The binder covered a patch of helix, loop and strand on the cadmium/zinc-exporting ATPase of Peptostreptococcus, where exposed hydrophobic side chains lay among polar and charged ones.

Target sequence: MEKVEILLGGLNCANCAGKIEEKTQKLEEVSKANLNFINRVLKFEIKDGYNKEDLIKKVIDIIDTTEPGLDIEVLDKKVSANKNYKNDLKSCGCSTGG

Starting binder, a 91-residue minibinder: SDIDIVKAKALELKEAIKKGDEKEIKRIYKEFKVAYRKSIKALKKMPLSPEQRELARLYEGQYQLLPRAKDDPDKLYNKISNVIYVIEQIQ

The predicted pose of the binder on its target:
């Protein structure tokens, strides 16, 4: 199962955090979702057979709809060797959980 | 102190979750919420530095997250671990 981590910069509302976690968990594509209100990181796991990029877009929409104005950063744990350096700045980021 | 009681109850609740003891989880959760609410009221009466005010806000925020997690043992375990972490930063 793939895991995704998203930093919700500026997340301040505990009730909003709970809603984001709950709505993310309810997505068909998601097996587990956990939002850490202390470090503002949403972690979720993707069921096999679903497109990761499409799911991330759905989750970002949930975040933006629930608490607009957050600084959303997808944390990509892998910097692939020999990938284009410009794209590393966009896709790098990483599984920096805990 | 009130916060010490909350930490003790949080640790008991984590153990009950590990055992899968649903009766104990429900009992300890109720006691934990009562102690937690009392500790929040006590904390609000204290003169706090700006850093301590932020920790107090996070502490109350964790309390607000518990109802959505109470019926999911894995999620509850994670939320309780966060409560303990915040307590340790306060202490």
């Amino acid at each position: 199962m793939e895991k995704v981590e998203i930093l919700l910069g500026g997340l301040n509302c505990a009730n909003c955090a709970g809603k984001i976690e709950e709505k993310t968990q309810k997505l068909e594509e998601v097996s587990k979702a956990n939002l850490n209100f202390i470090n503002r990181v949403l972690k979720f796991e993707i069921k096999d057979g679903y497109n990761k990029e499409d799911l991330i877009k759905k989750v970002i929409d949930i975040i933006d709809t629930t608490e607009p104005g957050l600084d959303i950063e997808v944390l990509d744990k892998k910097v692939s060797a020999n990938k284009n350096y410009k794209n590393d700045l966009k896709s790098c980021g990483c599984s920096t959980g805990g | 102190s009130d916060i010490d009681i909350v930490k003790a109850k949080a640790l008991e609740l984590k153990e009950a979750i590990k055992k899968g003891d649903e009766k104990e989880i429900k009992r300890i959760y109720k006691e934990f919420k009562v102690a937690y609410r009392k500790s929040i009221k006590a904390l609000k009466k204290m003169p706090l530095s700006p850093e301590q005010r932020e920790l107090a806000r996070l502490y109350e925020g964790q309390y607000q997250l518990l109802p959505r997690a109470k019926d999911d043992p894995d999620k509850l375990y994670n939320k309780i671990s966060n409560v303990i972490y915040v307590i340790e930063q306060i202490q």

All structures here were predicted, and every verdict on binding was computed from them rather than measured.

The starting design met the target with its third and fourth helices. From helix 3, Leu58 and Leu65 rested on the target's Phe37, Gln64 touched Ala14, Arg57 hydrogen-bonded to Asn12, and Arg68 paired with Glu22. From helix 4, Asn82, Tyr85 and Val86 gathered around the target's Ile38, while Lys75 and Lys79 reached Glu21. Each variant was built on the baseline, the best design up to that point, and compared with it.

## Variant 1: R68W/K75I

The predicted consequence of R68W/K75I for complex formation was a large loss. The binder's Arg68 had formed a salt bridge with the target's Glu22, hydrogen-bonded to Asn15 and lain along Gly18 and Lys19. Lys75 had rested on Glu21 and hydrogen-bonded to Gln25 and the Ala33 backbone. The variant adopted a different pose, with Trp68 against Gln25 and Ile75 against Asn34. Removing positive charge beside the target's glutamates probably hurt, although the two swaps could not be judged separately. The starting design remained the baseline.

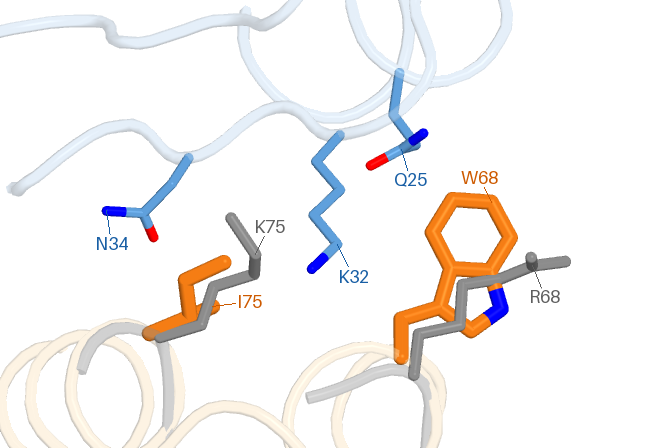
R68W/K75I near the target's Gln25, Lys32 and Asn34, with the old binder laid onto the new pose, old side chains in gray, new ones in orange and target residues in blue. In every panel, a dashed line is a polar contact in that particular model; the text goes by what most predictions agree on, which may be fewer bonds.

## Variant 2: V6I/N78D

In silico, V6I/N78D raised affinity for the target. Position 6, in helix 1, made no lasting contact as either valine or isoleucine. In helix 4, Asn78 had simply leaned on the target's Asn34, whereas Asp78 added a hydrogen bond to it, as a carboxylate readily does with an amide.

Nearby, the binder's Lys75 gained a salt bridge to Glu21, while Lys79 lost its own, along with its bond to the Leu35 backbone. Leu58 now reached the target's Arg40, and Arg68 bonded to the Gly18 backbone. Asp78 was the more obvious contributor, but neither swap was tested alone. Both entered the baseline.

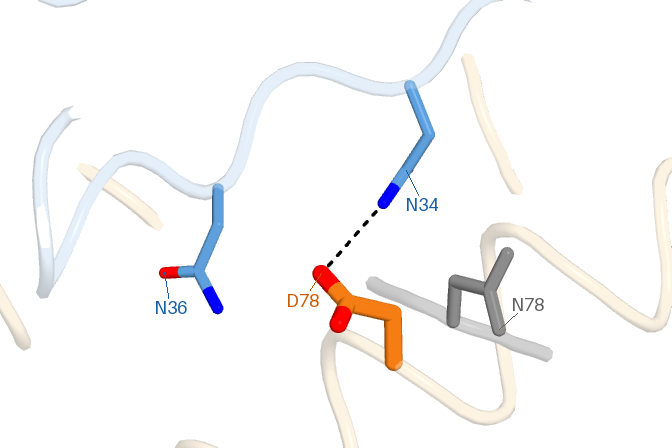
N78D beside the target's Asn34 and Asn36.

## Variant 3: L65H/D74G

L65H/D74G was predicted to impair binding severely. The binder's Leu65 had covered the target's Ala14 and Phe37, and Asp74 had formed a salt bridge with Lys32. The variant could not be placed reliably on the target, so its new contacts were unknown. Histidine is more polar than that hydrophobic spot would seem to favor, and glycine both removes the charge and tends to weaken a helix. Either could have been responsible, and neither was kept.

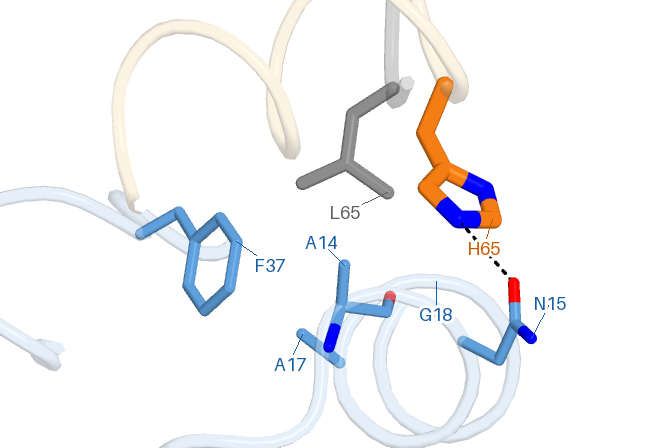
L65H among the target's Ala14, Asn15, Ala17, Gly18 and Phe37.

## Variant 4: Q62K/Q64L

The binder carrying Q62K/Q64L fell far short of the baseline in predicted binding. In helix 3, Gln62 had only grazed the target's Phe37 and Ile38, while Gln64 had rested on Ala14. No dependable arrangement of the complex emerged. A lysine might be uncomfortable beside those hydrophobic residues, but the leucine came with it, and the modest original contacts did not explain so large a drop. The pair was discarded.

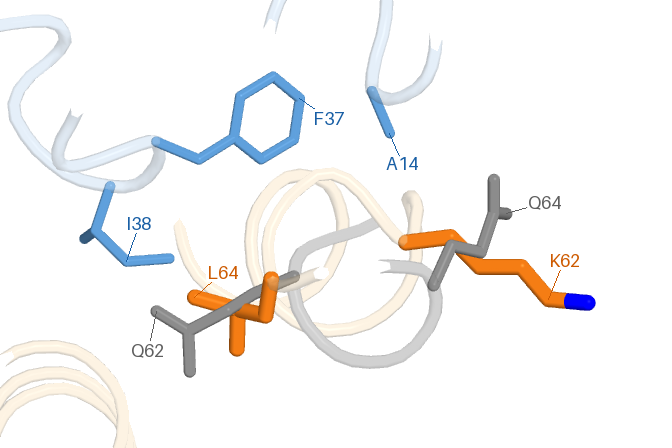
Q62K/Q64L with the target's Ala14, Phe37 and Ile38, the variant laid onto the earlier design's pose.

## Variant 5: E54Y

E54Y made no appreciable difference to modelled complex formation. The binder's Glu54, in helix 3, had formed a salt bridge with the target's Arg40. Tyr54 hydrogen-bonded to the same arginine, and Leu58 lost its contact there. A neutral polar partner apparently served about as well as a charged one, perhaps because exposed salt bridges compete with water. The baseline kept its glutamate.

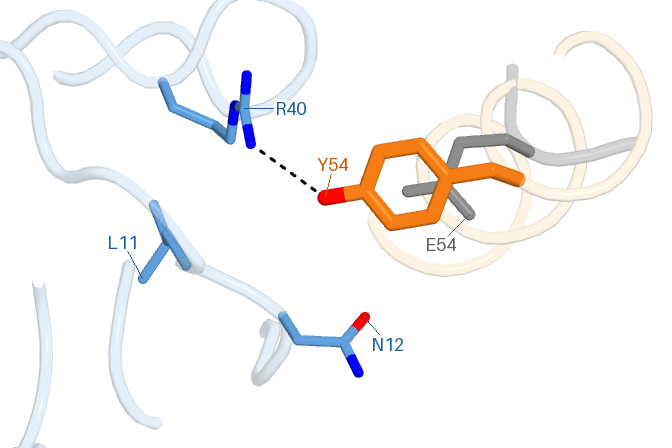
E54Y near the target's Leu11, Asn12 and Arg40.

## Variant 6: L58M/L65P

In silico, L58M/L65P sharply lowered affinity. The binder's Leu58 had nestled against the target's Phe37, Ile38 and Arg40, and Leu65 against Ala14 and Phe37, so both leucines flanking the aromatic ring changed at once. No trustworthy complex was obtained. Methionine is usually a mild replacement for leucine, whereas proline lacks the backbone NH needed within a helix. That made proline the stronger suspect, and both swaps were dropped.

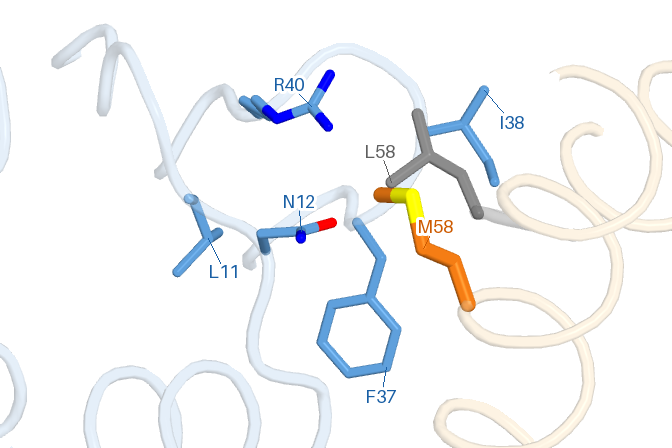
L58M with the target's Leu11, Asn12, Phe37, Ile38 and Arg40.

## Variant 7: V86E

For V86E, the prediction was impaired binding. Val86, in helix 4, had made a simple hydrophobic contact with the target's Ile38. Glu86 still touched Ile38 and also lay against Asn36 and Asn39, hydrogen-bonding to both.

The rest of the interface adjusted. The binder's Gln62 bonded to the Phe37 backbone, Arg68 exchanged its bond to the Gly18 backbone for one to Asn15, Asp78 traded its Asn34 hydrogen bond for a salt bridge with Lys32, and Gln64 left Ala14. New hydrogen bonds thus did not guarantee a better design, possibly because stripping water from a carboxylate beside Ile38 cost more than they returned. Valine stayed.

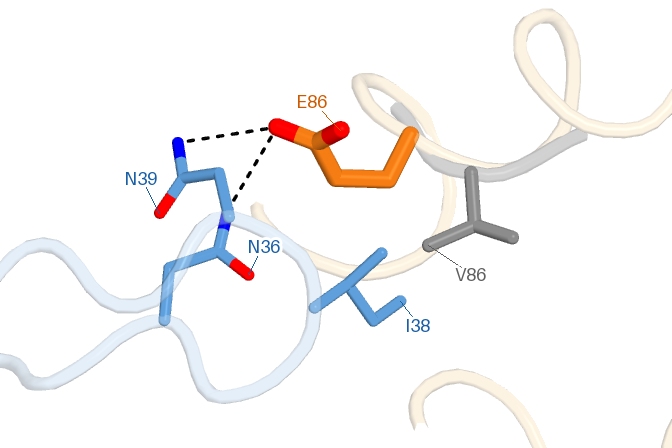
V86E beside the target's Asn36, Ile38 and Asn39, with the old binder laid onto the new pose.

## Variant 8: L58P/N82D

With L58P/N82D, the binder was expected to perform much worse than the baseline. Leu58 had been in contact with the target's Phe37, Ile38 and Arg40, while Asn82 had hydrogen-bonded to Asn36 and rested on Ile38. The variant found no convincing position on the target. Proline could have distorted helix 3, and aspartate gave up the amide's hydrogen-bond donor while placing a charge by Ile38. Their effects could not be separated, and neither was retained.

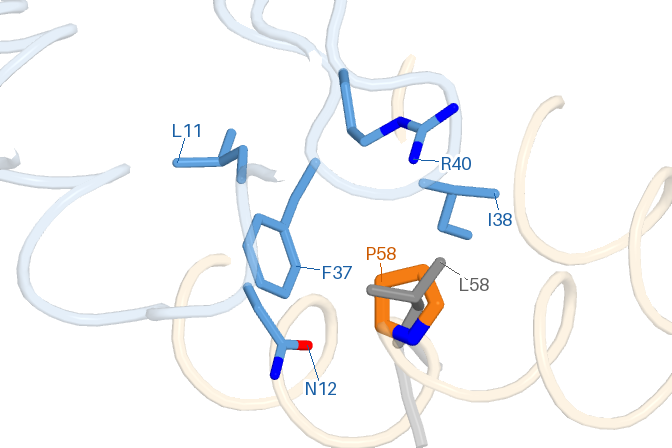
L58P with the target's Leu11, Asn12, Phe37, Ile38 and Arg40.

## Variant 9: E54D/Q62K

The computed effect of E54D/Q62K on complex formation was a heavy loss. The binder's Glu54 had paired with the target's Arg40, and Gln62 had sat at the fringe of Phe37 and Ile38. Again the placement was too uncertain to read contacts from. The shorter aspartate might have missed Arg40, but tyrosine had already shown that this salt bridge was replaceable. Suspicion therefore fell on Lys62, shared with variant 4, though it was not isolated. The baseline was unchanged.

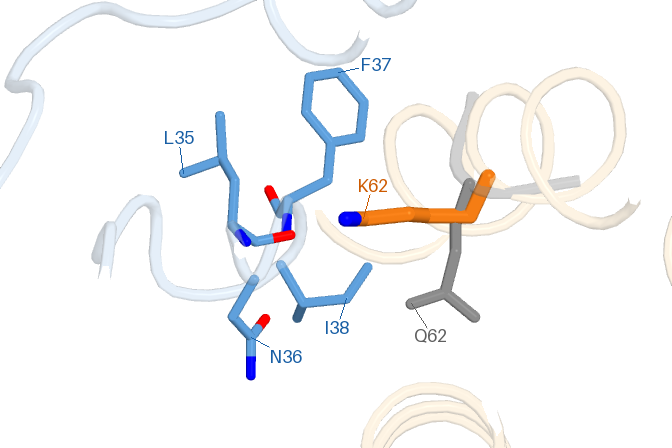
Q62K near the target's Leu35, Asn36, Phe37 and Ile38, the variant laid onto the earlier design's pose.

## Variant 10: L65P

In silico, L65P alone greatly reduced affinity. With the binder's Leu65 no longer there to cover the target's Ala14 and Phe37, no credible docking was found. Lost hydrophobic contact would fit both this result and the histidine variant, and proline probably added strain in helix 3. This swap was enough to account for variant 6, leaving the effect of Met58 unknown. Leucine was retained.

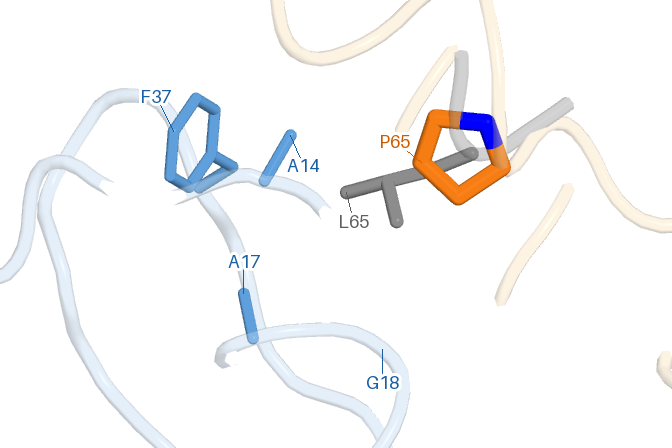
L65P by the target's Ala14, Ala17, Gly18 and Phe37, the variant laid onto the earlier design's pose.

## Variant 11: Q62D

Q62D brought a predicted improvement in binding. Where the binder's Gln62 had merely brushed the target's Phe37 and Ile38, Asp62 settled against both, and Asp78 gained a hydrogen bond to Asn36. Aspartate is an unexpected partner for hydrophobic residues, so dislike of charge in general could not explain the lysine variants. A short side chain may have fitted better, or the sign of the charge may have mattered; the contacts did not settle which. Asp62 joined the baseline.

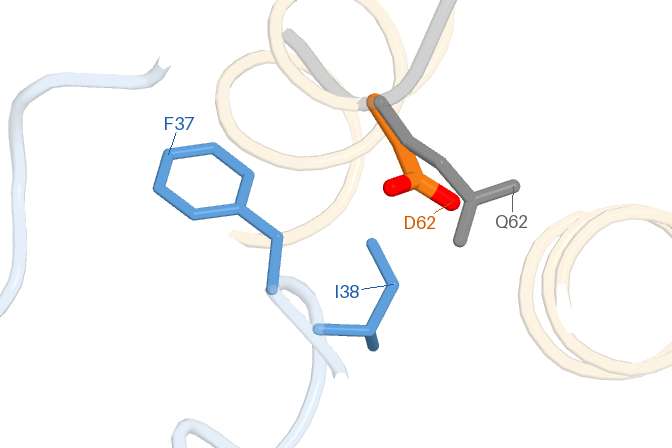
Q62D beside the target's Phe37 and Ile38.

## Variant 12: L55F

The binder carrying L55F roughly matched the baseline in predicted binding. Leu55, in helix 3, had made only glancing contact with the target's Ile38. Phe55 instead met Leu89, toward the target's C-terminal end. The pairing was chemically reasonable but presumably too peripheral to matter, and the swap was not carried forward.

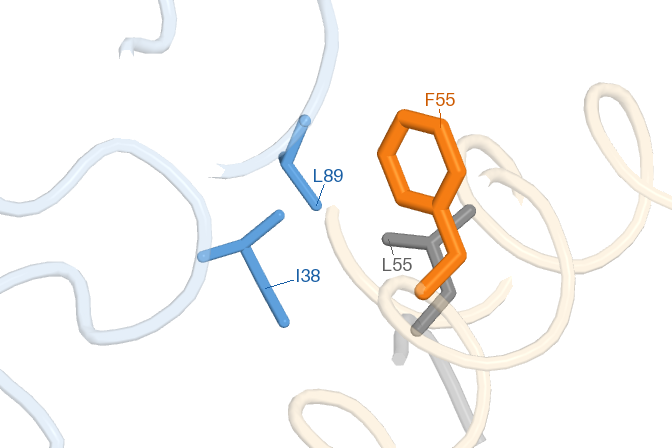
L55F with the target's Ile38 and Leu89.

## Variant 13: D62K/L65D

For complex formation, D62K/L65D meant a steep predicted loss. The binder's Asp62 had lain against the target's Phe37 and Ile38, and Leu65 against Ala14 and Phe37. The variant had no well-defined binding mode. It reversed the charge at 62 and put a carboxylate on the hydrophobic spot at 65. Both positions had been changed in earlier setbacks, so neither could take the blame alone. The baseline stood.

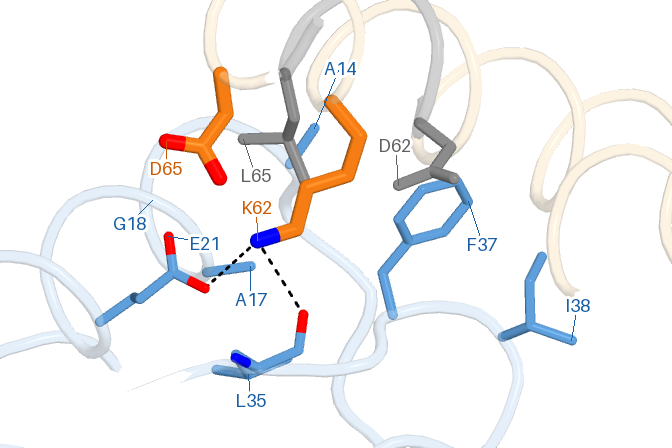
D62K/L65D among the target's Ala14, Ala17, Gly18, Glu21, Leu35, Phe37 and Ile38.

## Variant 14: G20A

In silico, G20A left affinity essentially unaltered. Position 20 lay in a binder loop and made no persistent target contact as glycine or alanine. The loop seemed to tolerate the added methyl group without benefit, and glycine was kept.

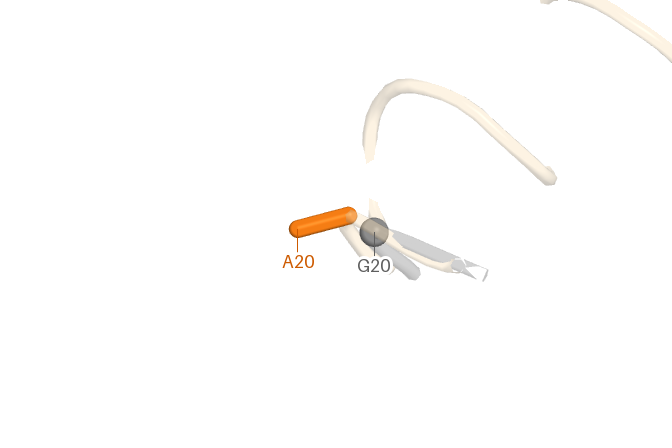
G20A, with no target residue close enough to be drawn.

## Variant 15: R57Y

R57Y was, by prediction, a wash. The binder's Arg57, in helix 3, had hydrogen-bonded to the target's Asn12 while sitting near the like-charged Arg40. Tyr57 lay against Asn12 and bonded to its backbone. Removing the apparent repulsion brought no clear gain, suggesting that it was weak or offset by other changes. Arginine remained in the baseline.

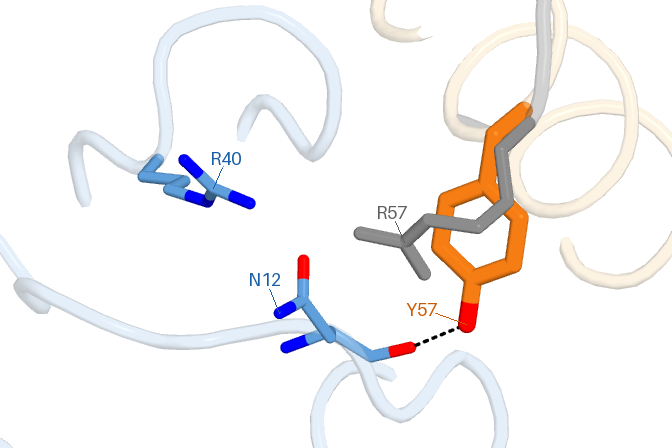
R57Y near the target's Asn12 and Arg40.

## Variant 16: F32L/S81E

The binder carrying F32L/S81E outperformed the baseline in modelled binding. Neither position 32, in helix 2, nor position 81, in helix 4, had a stable target contact before or after. The pose nevertheless shifted. The binder's Lys75 came to rest on the target's Asn34, while Glu54 lost its salt bridge to Arg40, Asp62 left Phe37 and Val86 left Ile38. These contacts did not explain the gain, which may have arisen indirectly from how the binder's helices sat together. Both swaps were kept, with no way to credit either individually.

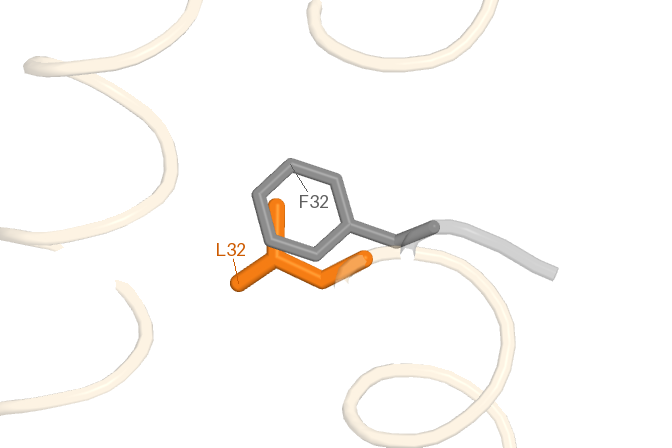
F32L, with the old binder laid onto the new pose and no target residue close enough to be drawn.

## The final design and what the target favored

The best design overall was variant 16, which carried V6I/F32L/Q62D/N78D/S81E. It was predicted to bind far better than the starting design, with a confidently modelled interface.

Final binder: SDIDIIKAKALELKEAIKKGDEKEIKRIYKELKVAYRKSIKALKKMPLSPEQRELARLYEGDYQLLPRAKDDPDKLYDKIENVIYVIEQIQ

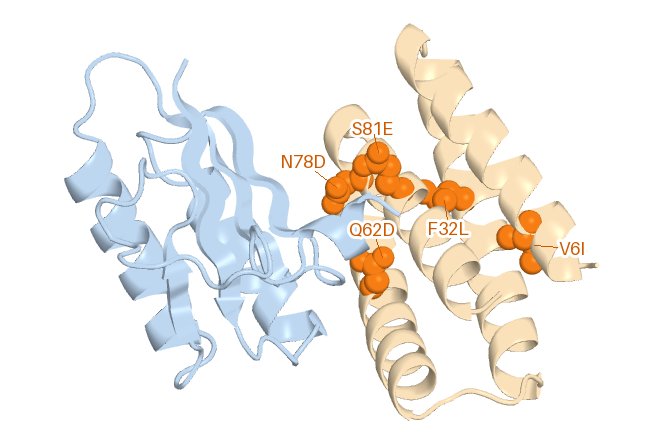
The whole final complex, with the target in pale blue, the binder in pale orange and side chains that differ from the start as orange spheres.

The predictions favored a binder built around the target's Phe37 and Ile38. Leucines at binder positions 58 and 65 covered Phe37, with Leu65 also reaching Ala14; the evidence was firmer for 65, where one swap was tested alone. Ile38 was met by Asp62, Tyr85 and Asn82, which also hydrogen-bonded to Asn36. At 62, a short acidic side chain was preferred to glutamine.

Around that center, the favored design matched charges: binder Arg68 with target Glu22, Lys75 with Glu21, and Asp74 with Lys32. These residues were changed only in double swaps, so their individual worth remained uncertain, as did that of Asp78, which was no longer among the main contacts at the end. The edge was more forgiving, accepting tyrosine at 54 or 57 and phenylalanine at 55 without gain.

The predictions argued against proline in helix 3, glutamate in place of Val86, and replacing the basic pair at 68 and 75 with hydrophobic residues. They also counted against polar or charged side chains at 65 and lysine at 62, though those appeared only alongside other swaps.